# Tuning a minibinder against a bacterial SDR family oxidoreductase

The starting design is a helical minibinder of 93 residues, modelled against a bacterial oxidoreductase of the short-chain dehydrogenase/reductase (SDR) family. Its second helix lies along the target's loops, with its first and third helices adding contacts.

Target sequence: MSSRPTAVVTGASSGIGAATARGLAAASFHVVLGARRVERCEEIAKEIDGTALPLDVTDAGSVAAFDAAVPEAKLLVNNAGGAKGLDPVAEADEDDWRWMWETNVLGTLRLTKAFLPKLEASGDGHVVTVTSIAALDFYDNGAGYTGAKHAQAMLHRTLRGELLGKPIRITEICPGMVETEFSEVRFDGDAEKAAKVYQGLTPLSADDVAETITFAATRPAHVNIDQIVLKPRDQASGSRRFRRE

Starting binder sequence: GYYSDSDIRSFARLVKRLVKYFRSNDYDSILDIVSIYSNSEFSDVFPYIKDFAARLANYGDLSDDEYDEFLENIGADEDNYDEYRELFREAAR

The second helix runs from target Arg241 and Val197, past Met177, to Gly176 and Val178. The first helix meets the target loop around Lys84, and the third reaches target Phe182 and Phe187. All structures and binding outcomes here are computational predictions, and none has been measured.

Each trial alters the baseline, meaning the best design so far. Changes come in pairs, so one residue's contribution can only be inferred.

## Trial 1: Asn39 to His, Lys50 to Leu

The binder takes histidine in place of Asn39 and leucine in place of Lys50. The asparagine touches target Val178 and hydrogen-bonds to the Gly176 backbone, while the lysine grazes target Phe182.

The pair is superior by the score and becomes the baseline. His39 keeps both contacts and adds target Ile16, Ser132 and Pro175, and Leu50 rests against target Phe182. The ring probably fills a partly polar pocket, while leucine suits an aromatic neighbour.

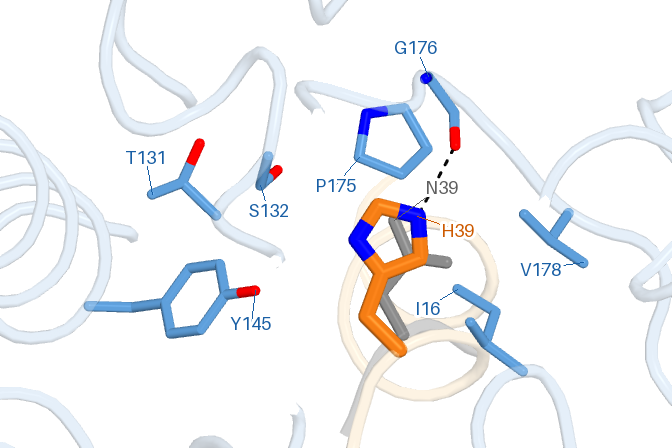
Histidine (orange) in place of Asn39 (gray), with target residues in blue, including Ile16, Ser132, Pro175 and Val178. Throughout, dashed lines are the polar contacts of just the one model drawn; the text goes by what most predictions agree on, which may be fewer bonds.

## Trial 2: Leu31 to Ala, Val34 to Ala

Alanine goes in place of both Leu31, which touches target Met177, Leu201 and Arg241, and Val34, which touches target Tyr198.

By the score this design is superior, and both alanines carry forward. Ala31 only skims the target, while Ala34 still meets target Tyr198. Smaller side chains may let the helix settle with less crowding.

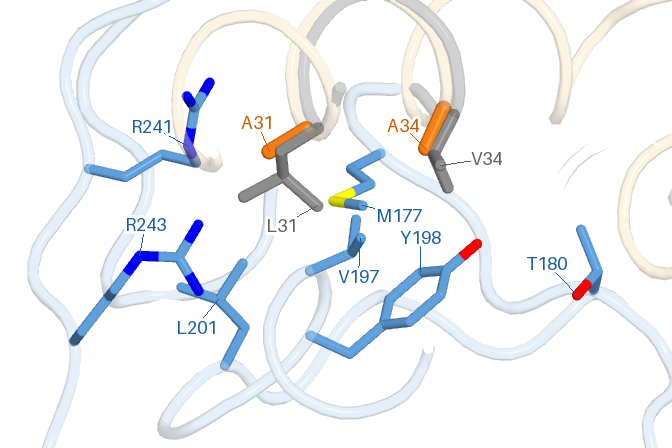
Alanine in place of Leu31 and Val34, near target Met177, Tyr198 and Arg241.

## Trial 3: Ser35 to Asp, Asp51 to Val

This trial puts aspartate in place of Ser35 and valine in place of Asp51. The serine hydrogen-bonds to target Tyr139 and touches Met177; the original aspartate lies against target Phe187.

The score is about level, so the baseline stays. Asp35 adds hydrogen bonds to target Gln235 and the Met177 backbone, and Val51 adds target Ala191. Binder Asp28 loses its salt bridge to target Arg241, possibly offsetting those gains.

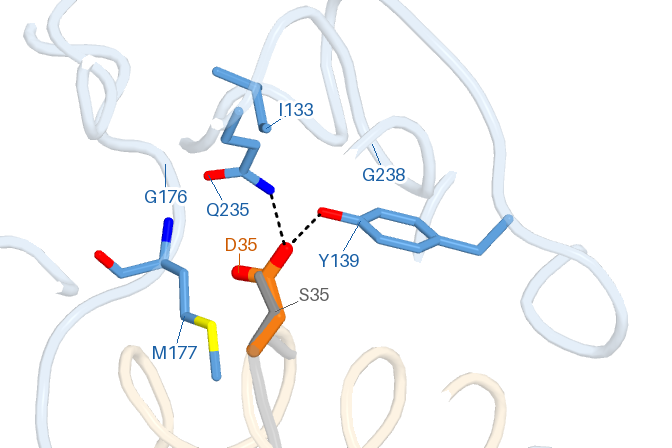
Aspartate in place of Ser35, near target Tyr139, Met177 and Gln235.

## Trial 4: Ser38 to Asn, Ser43 to Tyr

Asparagine goes in place of Ser38, which hydrogen-bonds to the backbone of target Val178, and tyrosine in place of Ser43, which hydrogen-bonds to target Ser14.

The result is inferior by the score and is dropped. Asn38 keeps the backbone bond, and Tyr43 spreads across target Ser14, Gly15, Thr180 and Glu181. Binder Gly1 and Ser35 lose hydrogen bonds, suggesting that the extra bulk shifts the binder.

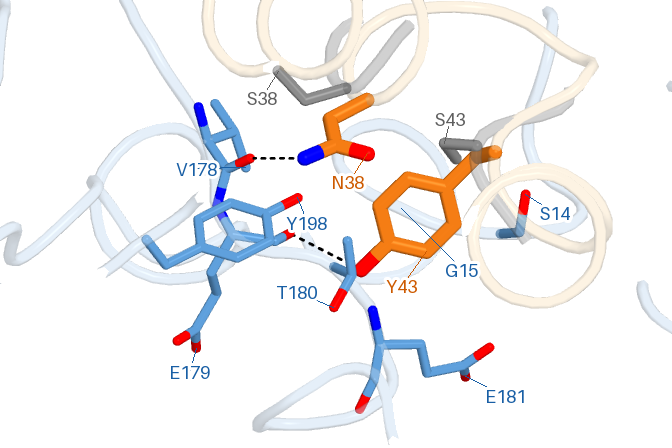
Asparagine in place of Ser38 and tyrosine in place of Ser43, near target Ser14, Val178 and Glu181.

## Trial 5: Asp28 to Tyr, Ile30 to Leu

The changes are tyrosine in place of Asp28, which forms salt bridges with target Arg241 and Arg243, and leucine in place of Ile30, which touches target Val197.

The score hardly moves, and neither is kept. Tyr28 trades the salt bridges for contact with target Ser239 but retains a backbone hydrogen bond to Arg241. Leu30 still meets target Val197. Those charge pairs appear replaceable.

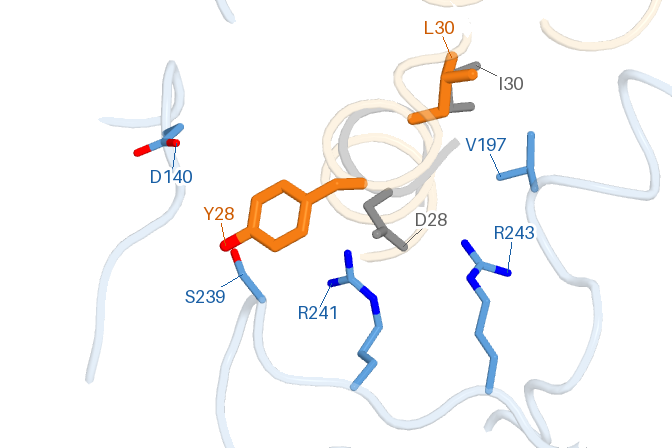
Tyrosine in place of Asp28 and leucine in place of Ile30, near target Val197, Ser239 and Arg241.

## Trial 6: Ala34 to Ile, Leu50 to Ala

Isoleucine goes in place of Ala34, beside target Tyr198, and alanine in place of Leu50, which now lies on target Val197 and Tyr198.

This version is inferior by the score. Ile34 meets target Met177 and Phe182 instead, and Ala50 reaches only Phe182. Neither packs against target Tyr198, so crowding at 34, lost hydrophobic cover at 50, or both may be responsible.

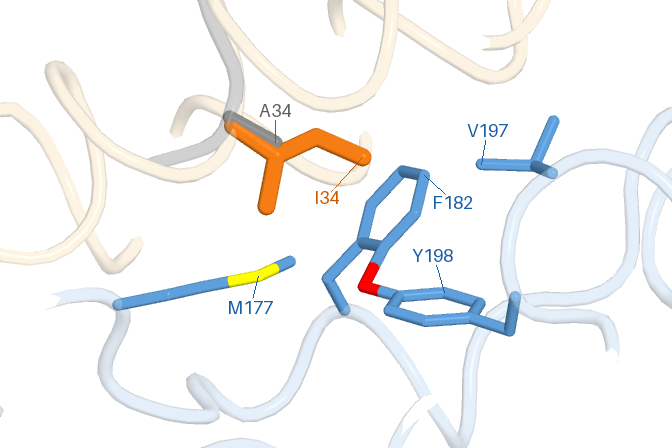
Isoleucine in place of Ala34, near target Met177, Phe182 and Tyr198.

## Trial 7: Ser38 to Val, His39 to Thr

The binder receives valine in place of Ser38 and threonine in place of His39. The serine hydrogen-bonds to the target backbone at Val178, and the histidine to target Ser132 and the Gly176 backbone.

By the score, the pair is inferior. Val38 touches target Val178 through Thr180, and Thr39 touches target Ile16 and Val178. Neither retains those hydrogen bonds, which packing alone probably cannot replace.

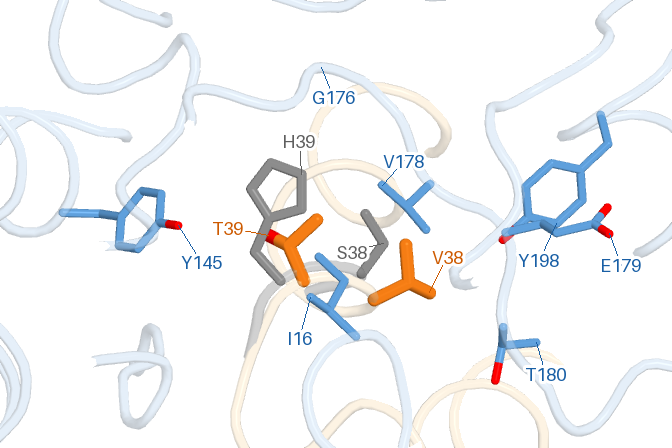
Valine in place of Ser38 and threonine in place of His39, near target Ile16, Val178 and Thr180.

## Trial 8: Ser40 to Leu, Glu69 to Phe

Leucine goes in place of Ser40, which brushes target Gly81 through Ala83, and phenylalanine in place of Glu69, which has no lasting target contact.

The design proves inferior by the score. Leu40 presses on target Gly82 and Ala83, and Phe69 finds target Phe187. Binder Tyr37 loses its packing against target Ala83, so new contacts may come at the expense of existing ones.

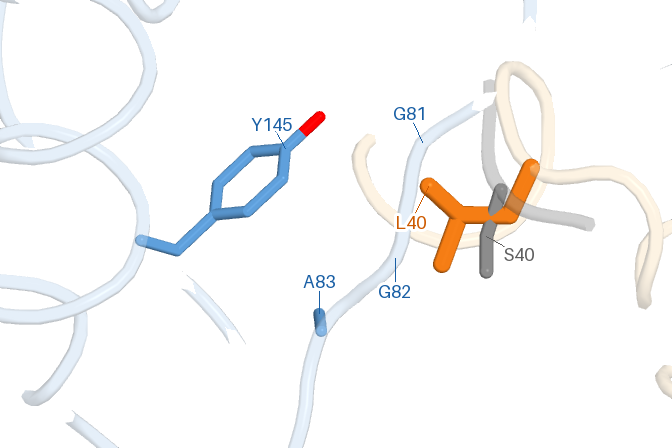
Leucine in place of Ser40, near target Gly81, Gly82 and Ala83.

## Trial 9: His39 to Leu, Phe42 to Asn

Here leucine stands in place of His39, the hydrogen-bond partner of target Ser132 and Gly176, and asparagine in place of Phe42, which rests on target Lys84 and Trp99.

The combination is inferior by the score. Leu39 occupies the same pocket, but its side chain cannot hydrogen-bond, and Asn42 merely grazes target Ala83. Either the polar or the aromatic loss could explain the drop.

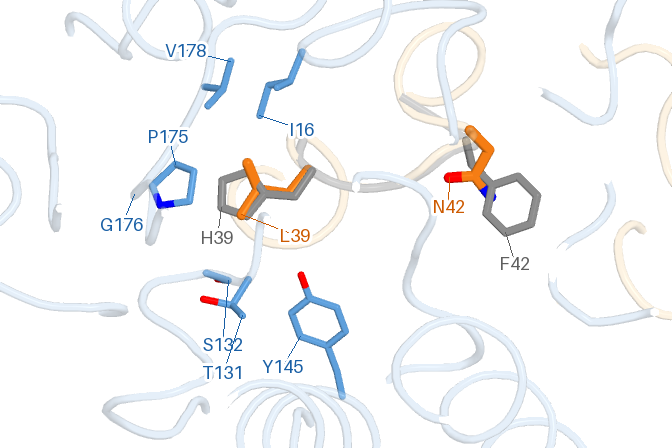
Leucine in place of His39 and asparagine in place of Phe42, with target Ser132, Pro175 and Val178.

## Trial 10: Phe22 to Leu, Asp32 to Asn

Leucine goes in place of Phe22, which covers target Lys193, Ala194 and Val197, and asparagine in place of Asp32, which hydrogen-bonds to target Ser239 and forms a salt bridge with Arg241.

The score is essentially unchanged, and the baseline holds. Leu22 retains only target Lys193, while Asn32 hydrogen-bonds to target Arg241. A neutral partner seems adequate for that arginine.

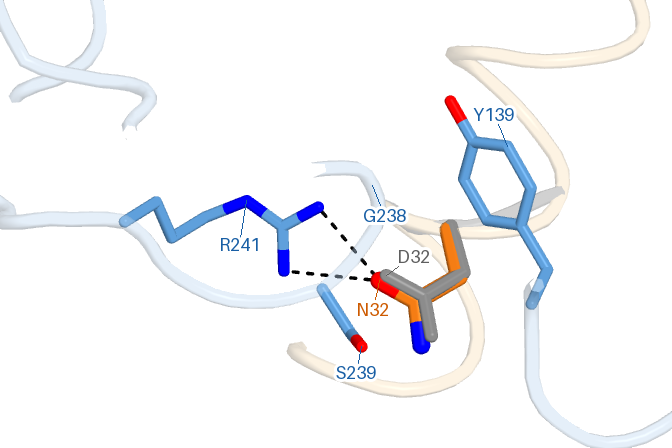
Asparagine in place of Asp32, near target Tyr139, Ser239 and Arg241.

## Trial 11: Ile30 to Ala, Ser35 to Thr

The changes are alanine in place of Ile30, against target Val197, and threonine in place of Ser35, which hydrogen-bonds to target Tyr139 and touches Met177.

Superior by the score, this becomes the baseline. Ala30 keeps its contact, and Thr35 keeps target Met177 but gives up Tyr139. Binder Phe22 and Tyr27 gain contacts with target Lys193, and binder Ala31 now rests on target Arg241. The helix may sit more snugly, though neither change can be credited alone.

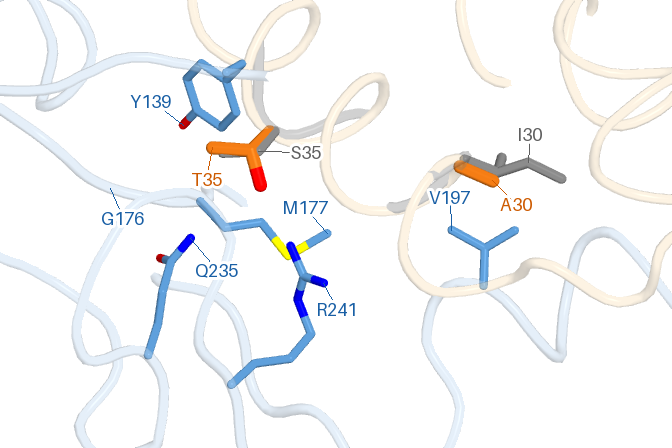
Alanine in place of Ile30 and threonine in place of Ser35, near target Tyr139, Met177 and Val197.

## Trial 12: Arg13 to Leu, Tyr21 to Phe

Leucine goes in place of Arg13, which forms a salt bridge with target Asp96, and phenylalanine in place of Tyr21, which hydrogen-bonds to target Asn141.

The design roughly ties with the baseline and is not adopted. Both new residues only brush the former partners, so these polar links probably contribute little.

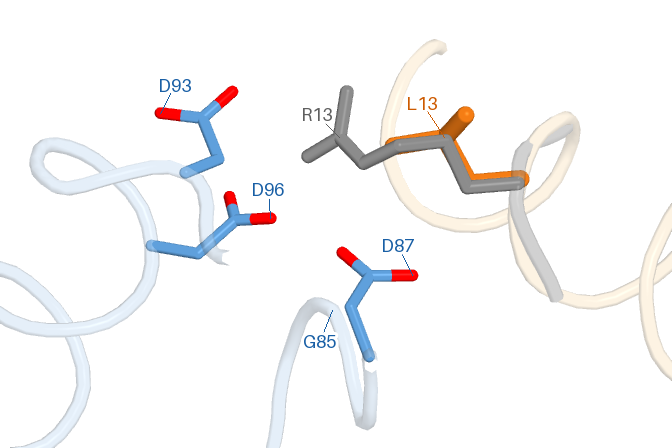
Leucine in place of Arg13, near target Asp87, Asp93 and Asp96.

## Trial 13: Asp32 to Asn, Tyr37 to Met

Asparagine in place of Asp32, the charged partner of target Arg241, now accompanies methionine in place of Tyr37, which touches target Leu86 and hydrogen-bonds to the Ala83 backbone.

Little changes in the score, and the baseline remains. Asn32 again hydrogen-bonds to target Arg241, while Met37 only skims target Ala83 and Leu86. The tyrosine's contacts appear dispensable here.

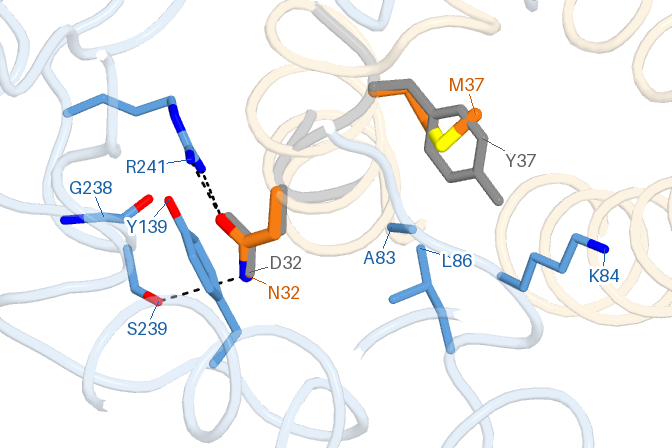
Asparagine in place of Asp32 and methionine in place of Tyr37, near target Ala83, Leu86 and Arg241.

## Trial 14: Ala34 to Val, His39 to Asn

Two starting residues return: valine in place of Ala34, beside target Tyr198, and asparagine in place of His39, which hydrogen-bonds to target Ser132 and the Pro175 and Gly176 backbone.

The reversal is inferior by the score. Val34 adds target Met177, but Asn39 sits loosely in the pocket, and the binder's third helix loses some packing. An underfilled pocket and crowding at 34 are both plausible causes.

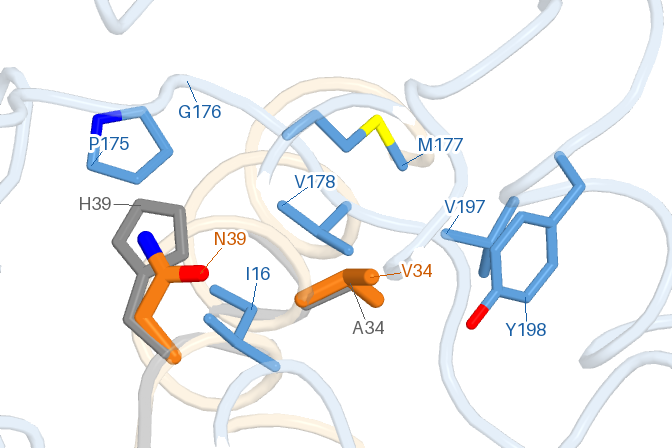
Valine in place of Ala34 and asparagine in place of His39, near target Pro175, Met177 and Tyr198.

## Trial 15: Tyr3 to Gln, Glu41 to Asp

Glutamine goes in place of Tyr3, which grazes target Arg36 and Arg37, and aspartate in place of Glu41, which pairs with target Arg36 and contacts Trp99 and Gly81.

The score is comparable, and neither carries forward. Gln3 has no lasting contact. Asp41 loses the salt bridge but keeps a backbone-to-backbone hydrogen bond with target Gly81, which may explain why the shorter side chain is tolerated.

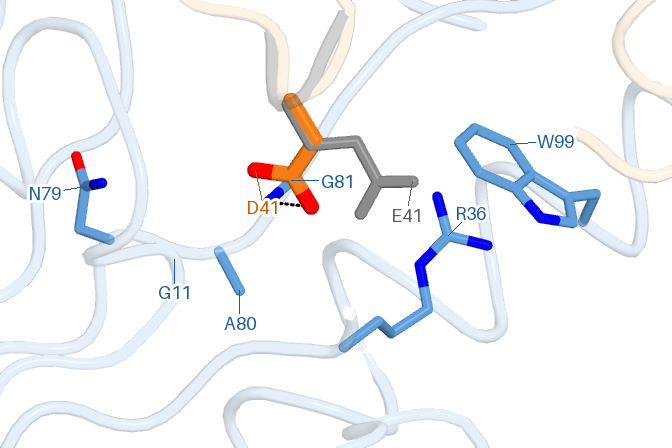
Aspartate in place of Glu41, near target Arg36, Gly81 and Trp99.

## Trial 16: Ala31 to Leu, Leu50 to Phe

The binder takes leucine in place of Ala31, against target Arg241, and phenylalanine in place of Leu50, which nestles among target Phe187, Ala194, Val197 and Tyr198.

By the score this is inferior. Leu31 adds target Met177, Val197 and Tyr198, while Phe50 exchanges target Phe187 and Tyr198 for Phe182. Binder Phe22 and Tyr27 lose contacts with target Lys193, as though the added bulk props the surfaces apart.

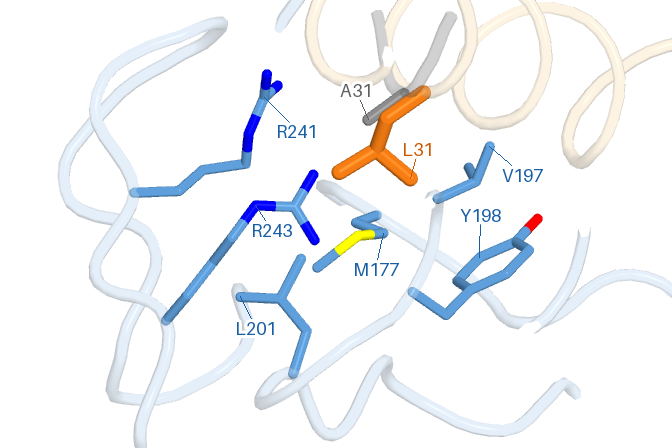
Leucine in place of Ala31, near target Met177, Val197 and Tyr198.

## Trial 17: Phe22 to Ile, Ala31 to Val

Isoleucine goes in place of Phe22, which covers target Lys193, Ala194 and Val197, and valine in place of Ala31, next to target Arg241.

The pair comes out inferior by the score. Ile22 retains only target Lys193, while Val31 adds target Val197, Tyr198 and Leu201. Leucine at 22 gives up similar packing without penalty in trial 10, so bulk at 31 is the likelier cause.

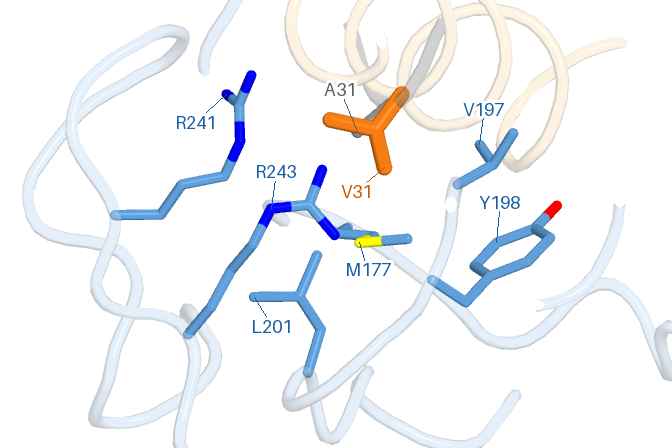
Valine in place of Ala31, near target Val197, Tyr198 and Leu201.

## The resulting design

The best design is the baseline from trial 11, carrying Ala30, Ala31, Ala34, Thr35, His39 and Leu50. It is far superior to the start by the score, and its interface is predicted with confidence.

Final binder sequence: GYYSDSDIRSFARLVKRLVKYFRSNDYDSAADIATIYSHSEFSDVFPYILDFAARLANYGDLSDDEYDEFLENIGADEDNYDEYRELFREAAR

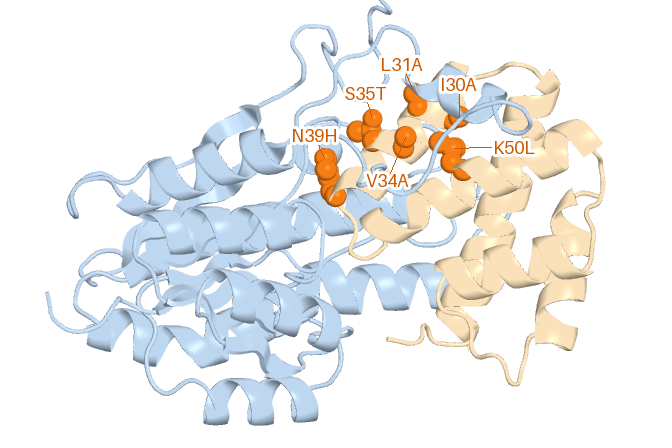
The final complex, with the target pale blue, the binder pale orange and side chains that differ from the start as orange spheres.

## What this target wants from a binder

The predictions favor a close-fitting second helix with small side chains toward target Met177, Val197 and Tyr198: alanine at binder positions 30, 31 and 34, alongside threonine at 35. They favor histidine at 39, which both fills the pocket by target Ser132, Pro175 and Gly176 and hydrogen-bonds within it. At 50 they favor leucine, a medium-sized hydrophobic residue, between target Phe187 and Tyr198. All these preferences rest on paired changes.

Binder Ser38, Ser40, Phe42 and Ser43 are worth retaining, on thinner evidence. The polar side-chain contacts at binder positions 13, 21, 28, 32, 37 and 41 look more forgiving.

The predictions argue against enlarging 31 or 34, replacing His39, making 50 much smaller or larger, and adding bulk around the loop after the second helix. Extra contacts at one position often accompany losses elsewhere, so the favored side chains are those that appear to let the whole binder stay seated.